The target, a Crp/Fnr family transcriptional regulator from Solirubrobacterales: MATSTEDTVALLARVPTFEALGPEELSRVAEVAVPRRYEPGRVIFREGDASDTCYVLKNGHVRVIREHADGRTITLANFGPGDIFGELAMFEDERRSATIETLDDVEAIAILGSDMRRLMREHPDIAVKLVVSLGRRLRAANERIASQSFQTVQSRVANVVTQLVKEAQDEGAGERDVLVSATQADIAKLAGSSRESASRFLAVLERAGVIEQGRGKLTVHDPSALERYVY

The starting binder, a helical miniprotein of 79 residues: GEEDEEEEERYRKFFRMRDEVLRMVYKAFEKALKEGDKDKTFELLPLFLKFVYKMEKVRDNPEKAEEAMEEFIEELARR

Modelled complex:
């Protein structure tokens, strides 16, 4: 059990958020950090709740949920070890903007917003760490958004490859390792895509083992894997 | 095609805007910390945090994400 200051310091040292802190700084965090454990499917806090506590995820995964106007829930994000949630508790008397639900066994570190704010004022390294963490989250959000735009090209290319596979299968090819006679340029033209964009996605599929490219040909090892790219 | 070229340019612009946001944010925080300006630090931090939350929520819509980044760049420039 992590019930002593020394045990809590050891636990905190493994949390990416605090990795730049030395032993004295970690001891100060440990004075205000409360280890929490949750079973799968538990709600840590709900949208609209009063907000006074920040959380740092040590182990496990949580999802960020918002209720749609028609009563359905929408998952906005998943967080894993090293992620911070509930950070607005440090700065404003705002209510929780989303519901946090555990996906598995979760270990988190709870810190009152006022205590975390004080720690950051006394130890700027913690504030720097949060800024760096937010920068990483922004980069991840941008990559997901860009992948969705690039995913439109991906859907078009995946549809073309799927159709070529089906044509080969109609002519007697098997269900796996299907040989398709098409160049990257042919596929790009059929998809209404630039050669560069099509080539980038085909390289992704090749690295994933879905296809193998040859001169004027490609072998589609696992046609069913293309389905996750097609809407 | 012409649509593909527009998508490639949106892709490049999108990351240029991200880089500009990060540059401005890191520069503003670095200045505030070097000067010991705790008030500025705690003005900027929730602003950046709320912006990141917004970007995470509009991850399915690149046009709205671009608008959010443009608005944030303007907000940082006012400060």
């Amino acid at each position: 059990m992590a019930t002593s200051t020394e045990d809590t310091v050891a636990l905190l040292a493994r949390v990416p958020t605090f990795e730049a802190l030395g032993p004295e700084e970690l001891s100060r965090v440990a004075e205000v950090a409360v280890p929490r454990r949750y079973e799968p499917g538990r709600v840590i806090f709900r949208e609209g709740d009063a907000s006074d506590t920040c959380y740092v995820l040590k182990n496990g995964h949580v999802r960020v949920i918002r209720e749609h106007a028609d009563g359905r829930t929408i998952t906005l994000a998943n967080f894993g070890p090293g992620d911070i949630f509930g950070e607005l508790a440090m700065f404003e008397d705002e209510r929780r903007s989303a519901t946090i639900e555990t996906l598995d066994d979760v270990e988190a570190i709870a810190i009152l917003g006022s205590d975390m704010r004080r720690l950051m004022r006394e130890h700027p390294d913690i504030a720097v760490k949060l800024v760096v963490s937010l920068g990483r989250r922004l980069r991840a959000a941008n990559e997901r958004i860009a992948s969705q735009s690039f995913q439109t090209v991906q859907s078009r290319v995946a549809n073309v490859v799927t159709q070529l596979v089906k044509e080969a299968q109609d002519e007697g090819a098997g269900e796996r390792d299907v040989l398709v006679s098409a160049t990257q340029a042919d596929i790009a033209k059929l998809a209404g895509s630039s050669r560069e964009s099509a080539s980038r996605f085909l390289a992704v599929l090749e690295r994933a083992g879905v296809i193998e490219q040859g001169r004027g040909k490609l072998t589609v090892h696992d046609p069913s894997a293309l389905e996750r790219y097609v809407y | 095609g012409e649509e593909d070229e527009e998508e490639e340019e949106r892709y490049r612009k999108f990351f240029r805007m991200r880089d500009e946001v990060l540059r401005m944010v890191y520069k503003a925080f670095e200045k505030a910390l070097k000067e010991g300006d705790k008030d500025k630090t705690f003005e900027l931090l929730p602003l950046f945090l709320k912006f990141v939350y917004k970007m995470e929520k509009v991850r399915d819509n690149p046009e709205k994400a671009e608008e959010a980044m443009e608005e944030f760049i303007e907000e940082l420039a006012r400060r």

The site is mostly helical. Target residues L88, F91, M120, L130, V131, L134 and L138 form a hydrophobic surface, bordered by acidic E87, E92 and E94 and basic R117, R121, R137 and R139. The binder covers it with its first two helices. All structures and binding effects here are predicted, not measured. Each round edits the parent sequence, the best design so far.

Round 1. What does P46D+F51K+K57D do in the binder's second helix?

Result: The predicted effect is strongly negative, and the parent sequence stays. Binder D46 keeps its contact with target F91 and adds a salt bridge to R117, while D57 removes a like-charge approach to target R66. However, K51 loses the packing that phenylalanine made against target L138, and the binder shifts. Putting charge on this hydrophobic surface may be the main cost.

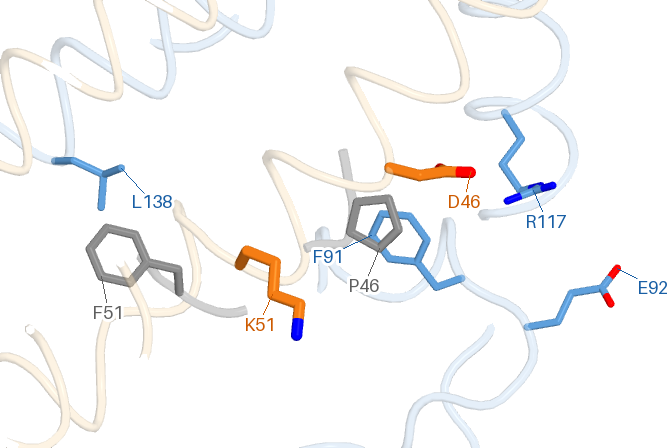
P46D and F51K near target F91, R117 and L138, with old side chains gray, new ones orange and target residues blue. Throughout, dashed lines are the polar contacts of just the one model drawn; a bond that most other predictions lack is treated as absent in the text.

Round 2. How does E8K+F48R+V52A fare?

Result: It ranks far worse and is dropped. In the parent sequence, E8 pairs with target R200, while F48 and V52 both cover target L134. The variant cannot be placed reliably, so its contacts are unknown. Charge reversal and lost hydrophobic bulk are both plausible causes.

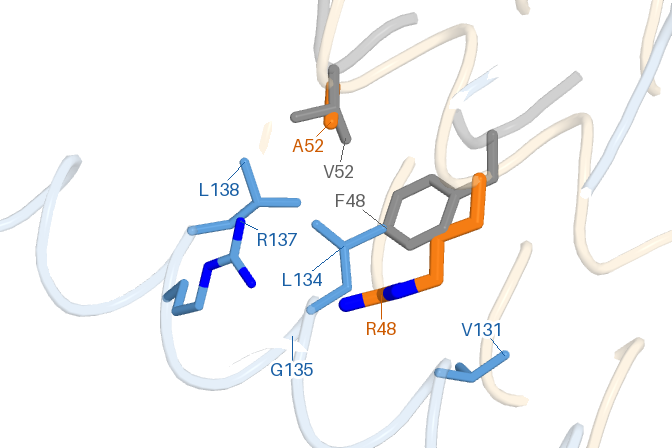
F48R and V52A with target V131, L134, G135 and R137.

Round 3. What follows from F15P+E56H+D60N?

Result: Predicted affinity decreases sharply, so the parent sequence stands. Originally, binder F15 rests on target N142, E143 and A146, binder E56 pairs with target R137, and binder D60 touches target Q148. No dependable binding geometry emerges after the edits. Proline may disrupt the first helix, and histidine cannot supply glutamate's negative charge.

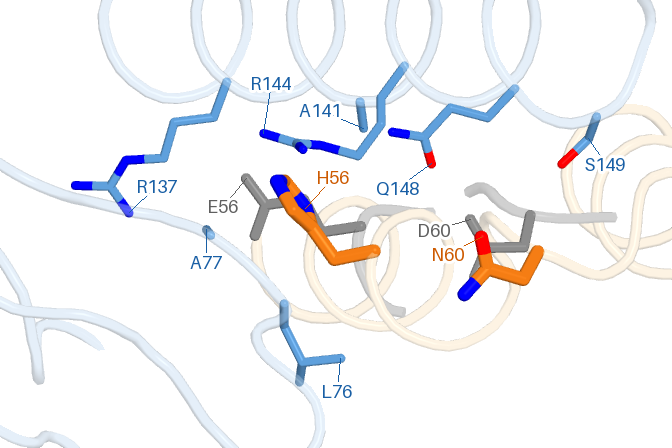
E56H and D60N with target R137, R144 and Q148.

Round 4. How does Y11F+F14L+F51Y compare?

Result: It is computed to be highly unfavorable and is discarded. Binder F11 packs against target I145, A146 and S149, where tyrosine only grazed A146. But binder L14 merely brushes target N142, giving up phenylalanine's coverage of N142, I145 and A146. Binder Y51 still meets target L138, though with an added hydroxyl. Either of the last two edits could explain the loss.

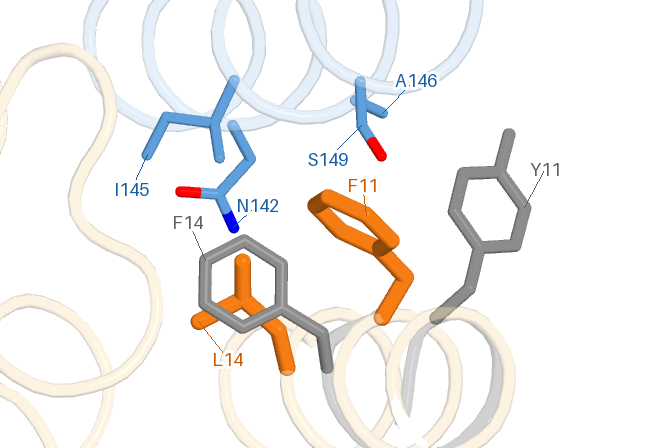
Y11F and F14L with target N142, I145, A146 and S149.

Round 5. What does R18E do in the first helix?

Result: Predicted affinity increases, and the edit enters the parent sequence. Binder R18 held a positive charge beside target R139. Glutamate still lies against R139 and now hydrogen-bonds to target N142. Relief of repulsion, together with that bond, is the likely benefit.

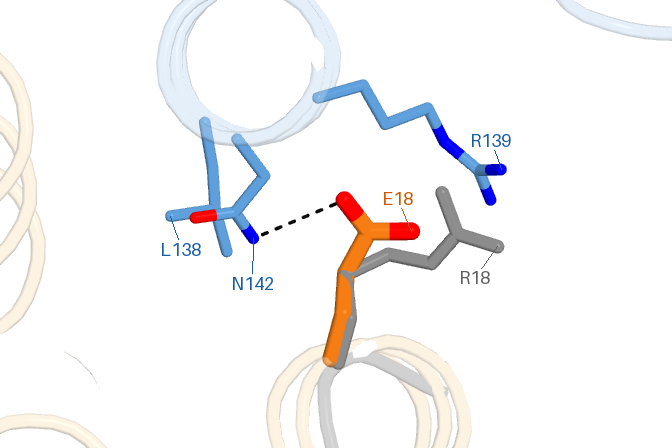
R18E with target L138, R139 and N142, the old binder overlaid on the new pose.

Round 6. What comes of E8M+Y11S+R59E?

Result: The design ranks better, and all three edits are carried forward. Binder loop residue 59, formerly just grazing the target, now forms a salt bridge with target R66 and a hydrogen bond with H68. Binder M8 gives up glutamate's polar contacts, including a salt bridge to target R156, and S11 retains only target F150 among tyrosine's partners. The loop contacts may outweigh these losses, but no edit is tested alone.

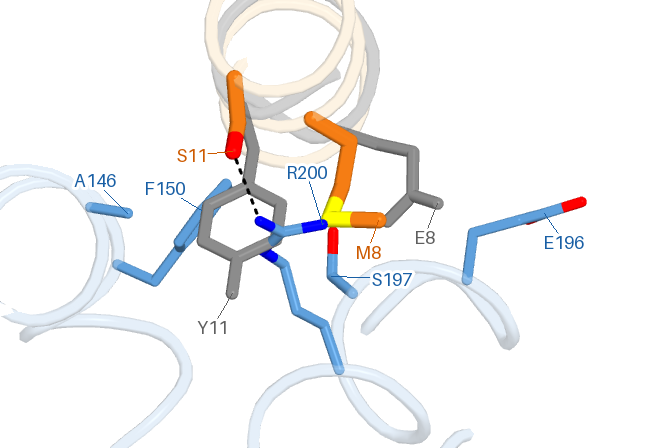
E8M and Y11S with target F150, S197 and R200, the old binder overlaid on the new pose.

Round 7. What is the effect of E18D+L49I+D60E?

Result: The predicted effect is negative, and none is kept. The shorter binder D18 touches target R139 and N142 but lacks the hydrogen bond to N142, a possible cause. Binder I49 keeps leucine's partners and adds target F91, while binder E60 moves from target Q148 to a hydrogen bond with H68.

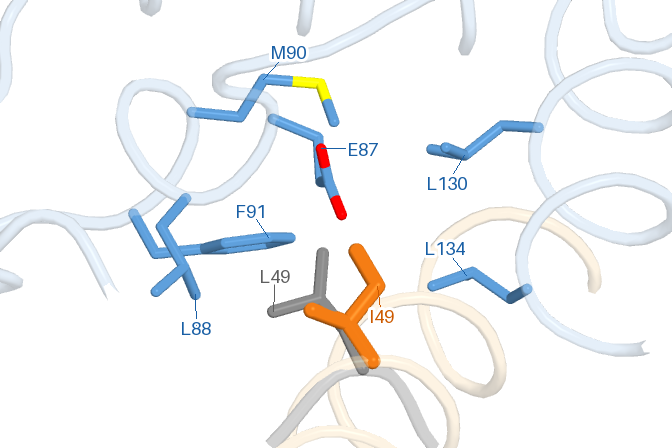
L49I with target E87, L88, F91 and L134.

Round 8. How does E59I fare in the loop?

Result: It ranks worse, so E59 remains. Isoleucine packs against target R144 and I145 but forfeits the salt bridge to target R66 and the hydrogen bond to H68. The new packing apparently does not repay those polar contacts.

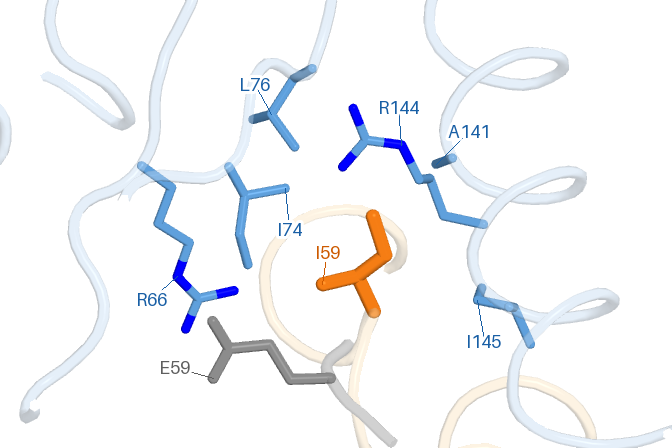
E59I with target R66, R144 and I145, the old binder overlaid on the new pose.

Round 9. What does F42L+F48I+F51Y do along the second helix?

Result: The set is predicted to be severely damaging and is dropped. Binder L42 loses target M120, and binder I48 loses target V131 while holding L134. Binder Y51 stays on target L138. Thinner hydrophobic coverage or the added hydroxyl could be responsible.

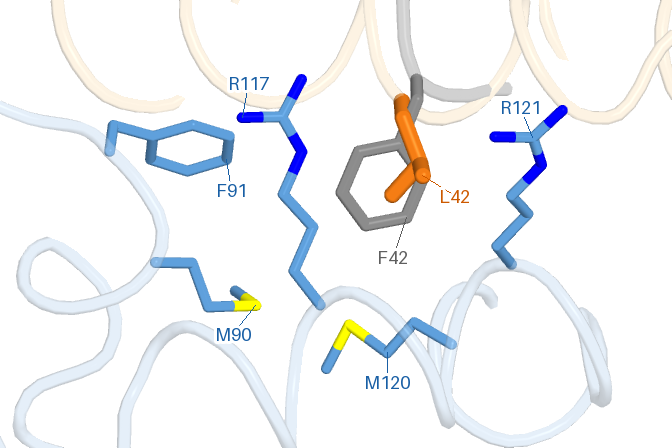
F42L with target R117, M120 and R121.

Round 10. What happens with D60Y in the loop?

Result: Predicted affinity decreases, and D60 stays. Tyrosine preserves the contact with target Q148 and also reaches target I74, while binder E56 loses target L76. More packing is gained than lost, so the contacts do not explain the decline.

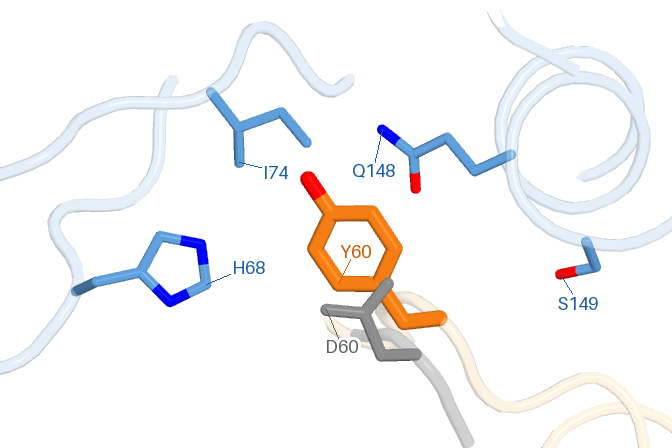
D60Y with target I74 and Q148.

Round 11. How does K38F+L45M+P46A compare?

Result: It is computed to be favorable and becomes the parent sequence. In the second helix, binder F38 keeps target R121 and adds P124, while removing a positive charge beside that arginine. Flexible binder M45 retains target F91 and L130 and extends to M120, A127 and V131. Binder A46 touches target E92 instead of F91, and alanine generally suits a helix better than proline. Any of the three may contribute.

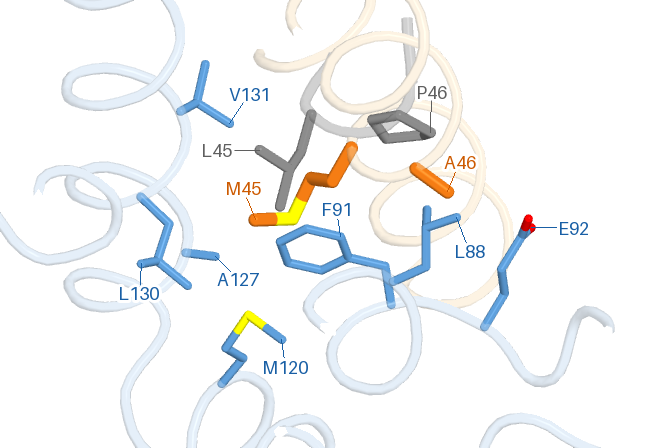
L45M and P46A with target F91, E92, M120, A127, L130 and V131.

Round 12. What follows from A46F+M55F+E56R?

Result: The design ranks far worse, leaving the parent sequence unchanged. Both phenylalanines broaden their contacts, F46 to target L88, F91 and E94, and F55 beyond target L138 to A141, N142 and I145. Binder R56 hydrogen-bonds to the backbone of target L76, but loses the salt bridge to target R137 and sits near positive R144. The charge reversal is a likely cost, though crowding by the rings is also possible.

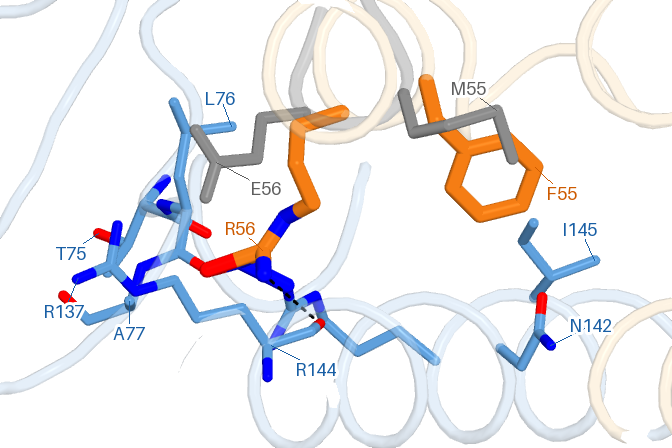
E56R and M55F with target L76, R137, R144 and I145, the old binder overlaid on the new pose.

Round 13. What does E59M do?

Result: It is predicted to be tolerated, with no clear gain, and is not adopted. In this parent sequence, E59 no longer has a stable target partner. Methionine adds packing on target A141, R144 and I145, while binder V58 loses target I145. Unlike in round 8, there is no salt bridge to sacrifice, which may explain the difference.

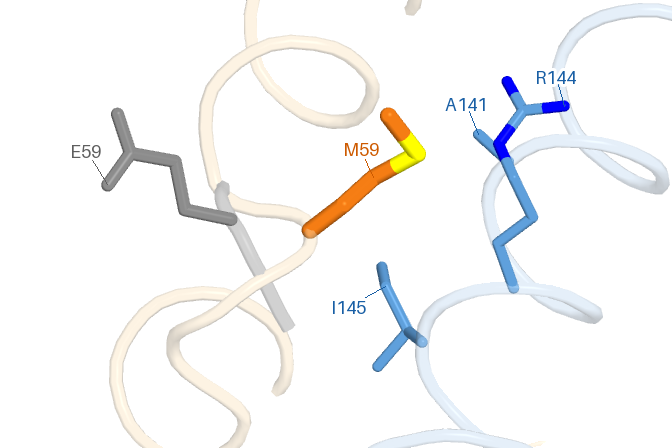
E59M with target A141, R144 and I145, the old binder overlaid on the new pose.

Round 14. How does K50R fare in the second helix?

Result: Predicted affinity is essentially unchanged, and K50 stays. Both side chains lie against target L88 and pair with target E92 and E94, so either positive residue seems to suit this acidic edge.

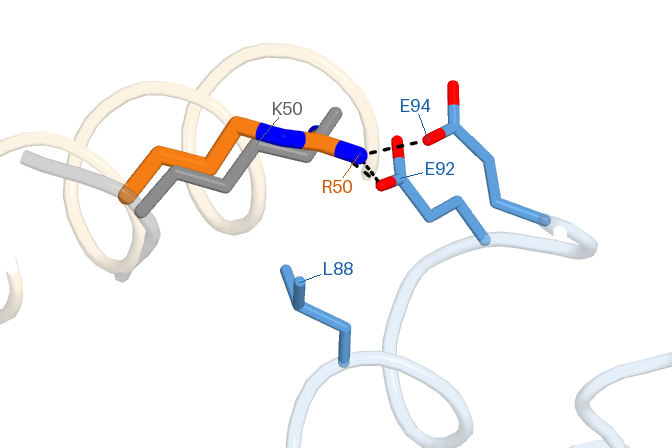
K50R with target L88, E92 and E94.

Round 15. What comes of E3A+S11T+F42L?

Result: The predicted effect is about neutral, so the parent sequence stands. Binder A3 trades target V153 and S197 for R200, binder T11 leaves target F150, and binder L42 keeps target F91 and R117 but loses M120 and R121. New hydrogen bonds from binder E6 to target S194 and S197 may compensate. Tolerance of F42L here points tentatively to F48I or F51Y as the trouble in round 9.

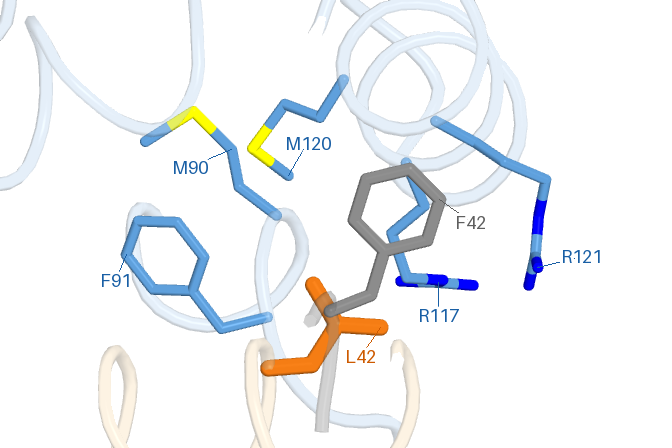
F42L with target F91, R117, M120 and R121.

The best design, from round 11, carries E8M+Y11S+R18E+K38F+L45M+P46A+R59E. It ranks far better than the start, and its interface is predicted with confidence.

Its sequence: GEEDEEEMERSRKFFRMEDEVLRMVYKAFEKALKEGDFDKTFELMALFLKFVYKMEKVEDNPEKAEEAMEEFIEELARR

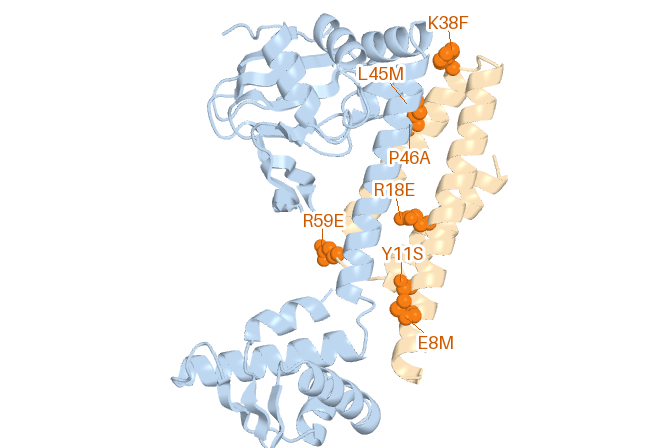
The final complex, with the target pale blue, the binder pale orange and side chains that differ from the start as orange spheres.

The predictions favor a hydrophobic face on the binder's second helix. Binder F38, F42 and M45 cover the region around target F91, M120 and P124, while binder F48, L49, F51, V52 and M55 cover target L134 and L138. On the first helix, binder F14 and F15 supply aromatic packing around target N142, I145 and A146.

At the edges, they favor complementary charge: glutamate at binder position 18 for target R139 and N142, glutamate at 56 for target R137, and lysine or arginine at 50 for target E92 and E94. They argue against positive charge beside target R139. With less certainty, because the edits came in groups, they also disfavor replacing binder E56, shrinking F14, F48 or V52, adding polarity at 48 or 51, and placing proline at 15. Extra contacts alone do not ensure higher predicted affinity.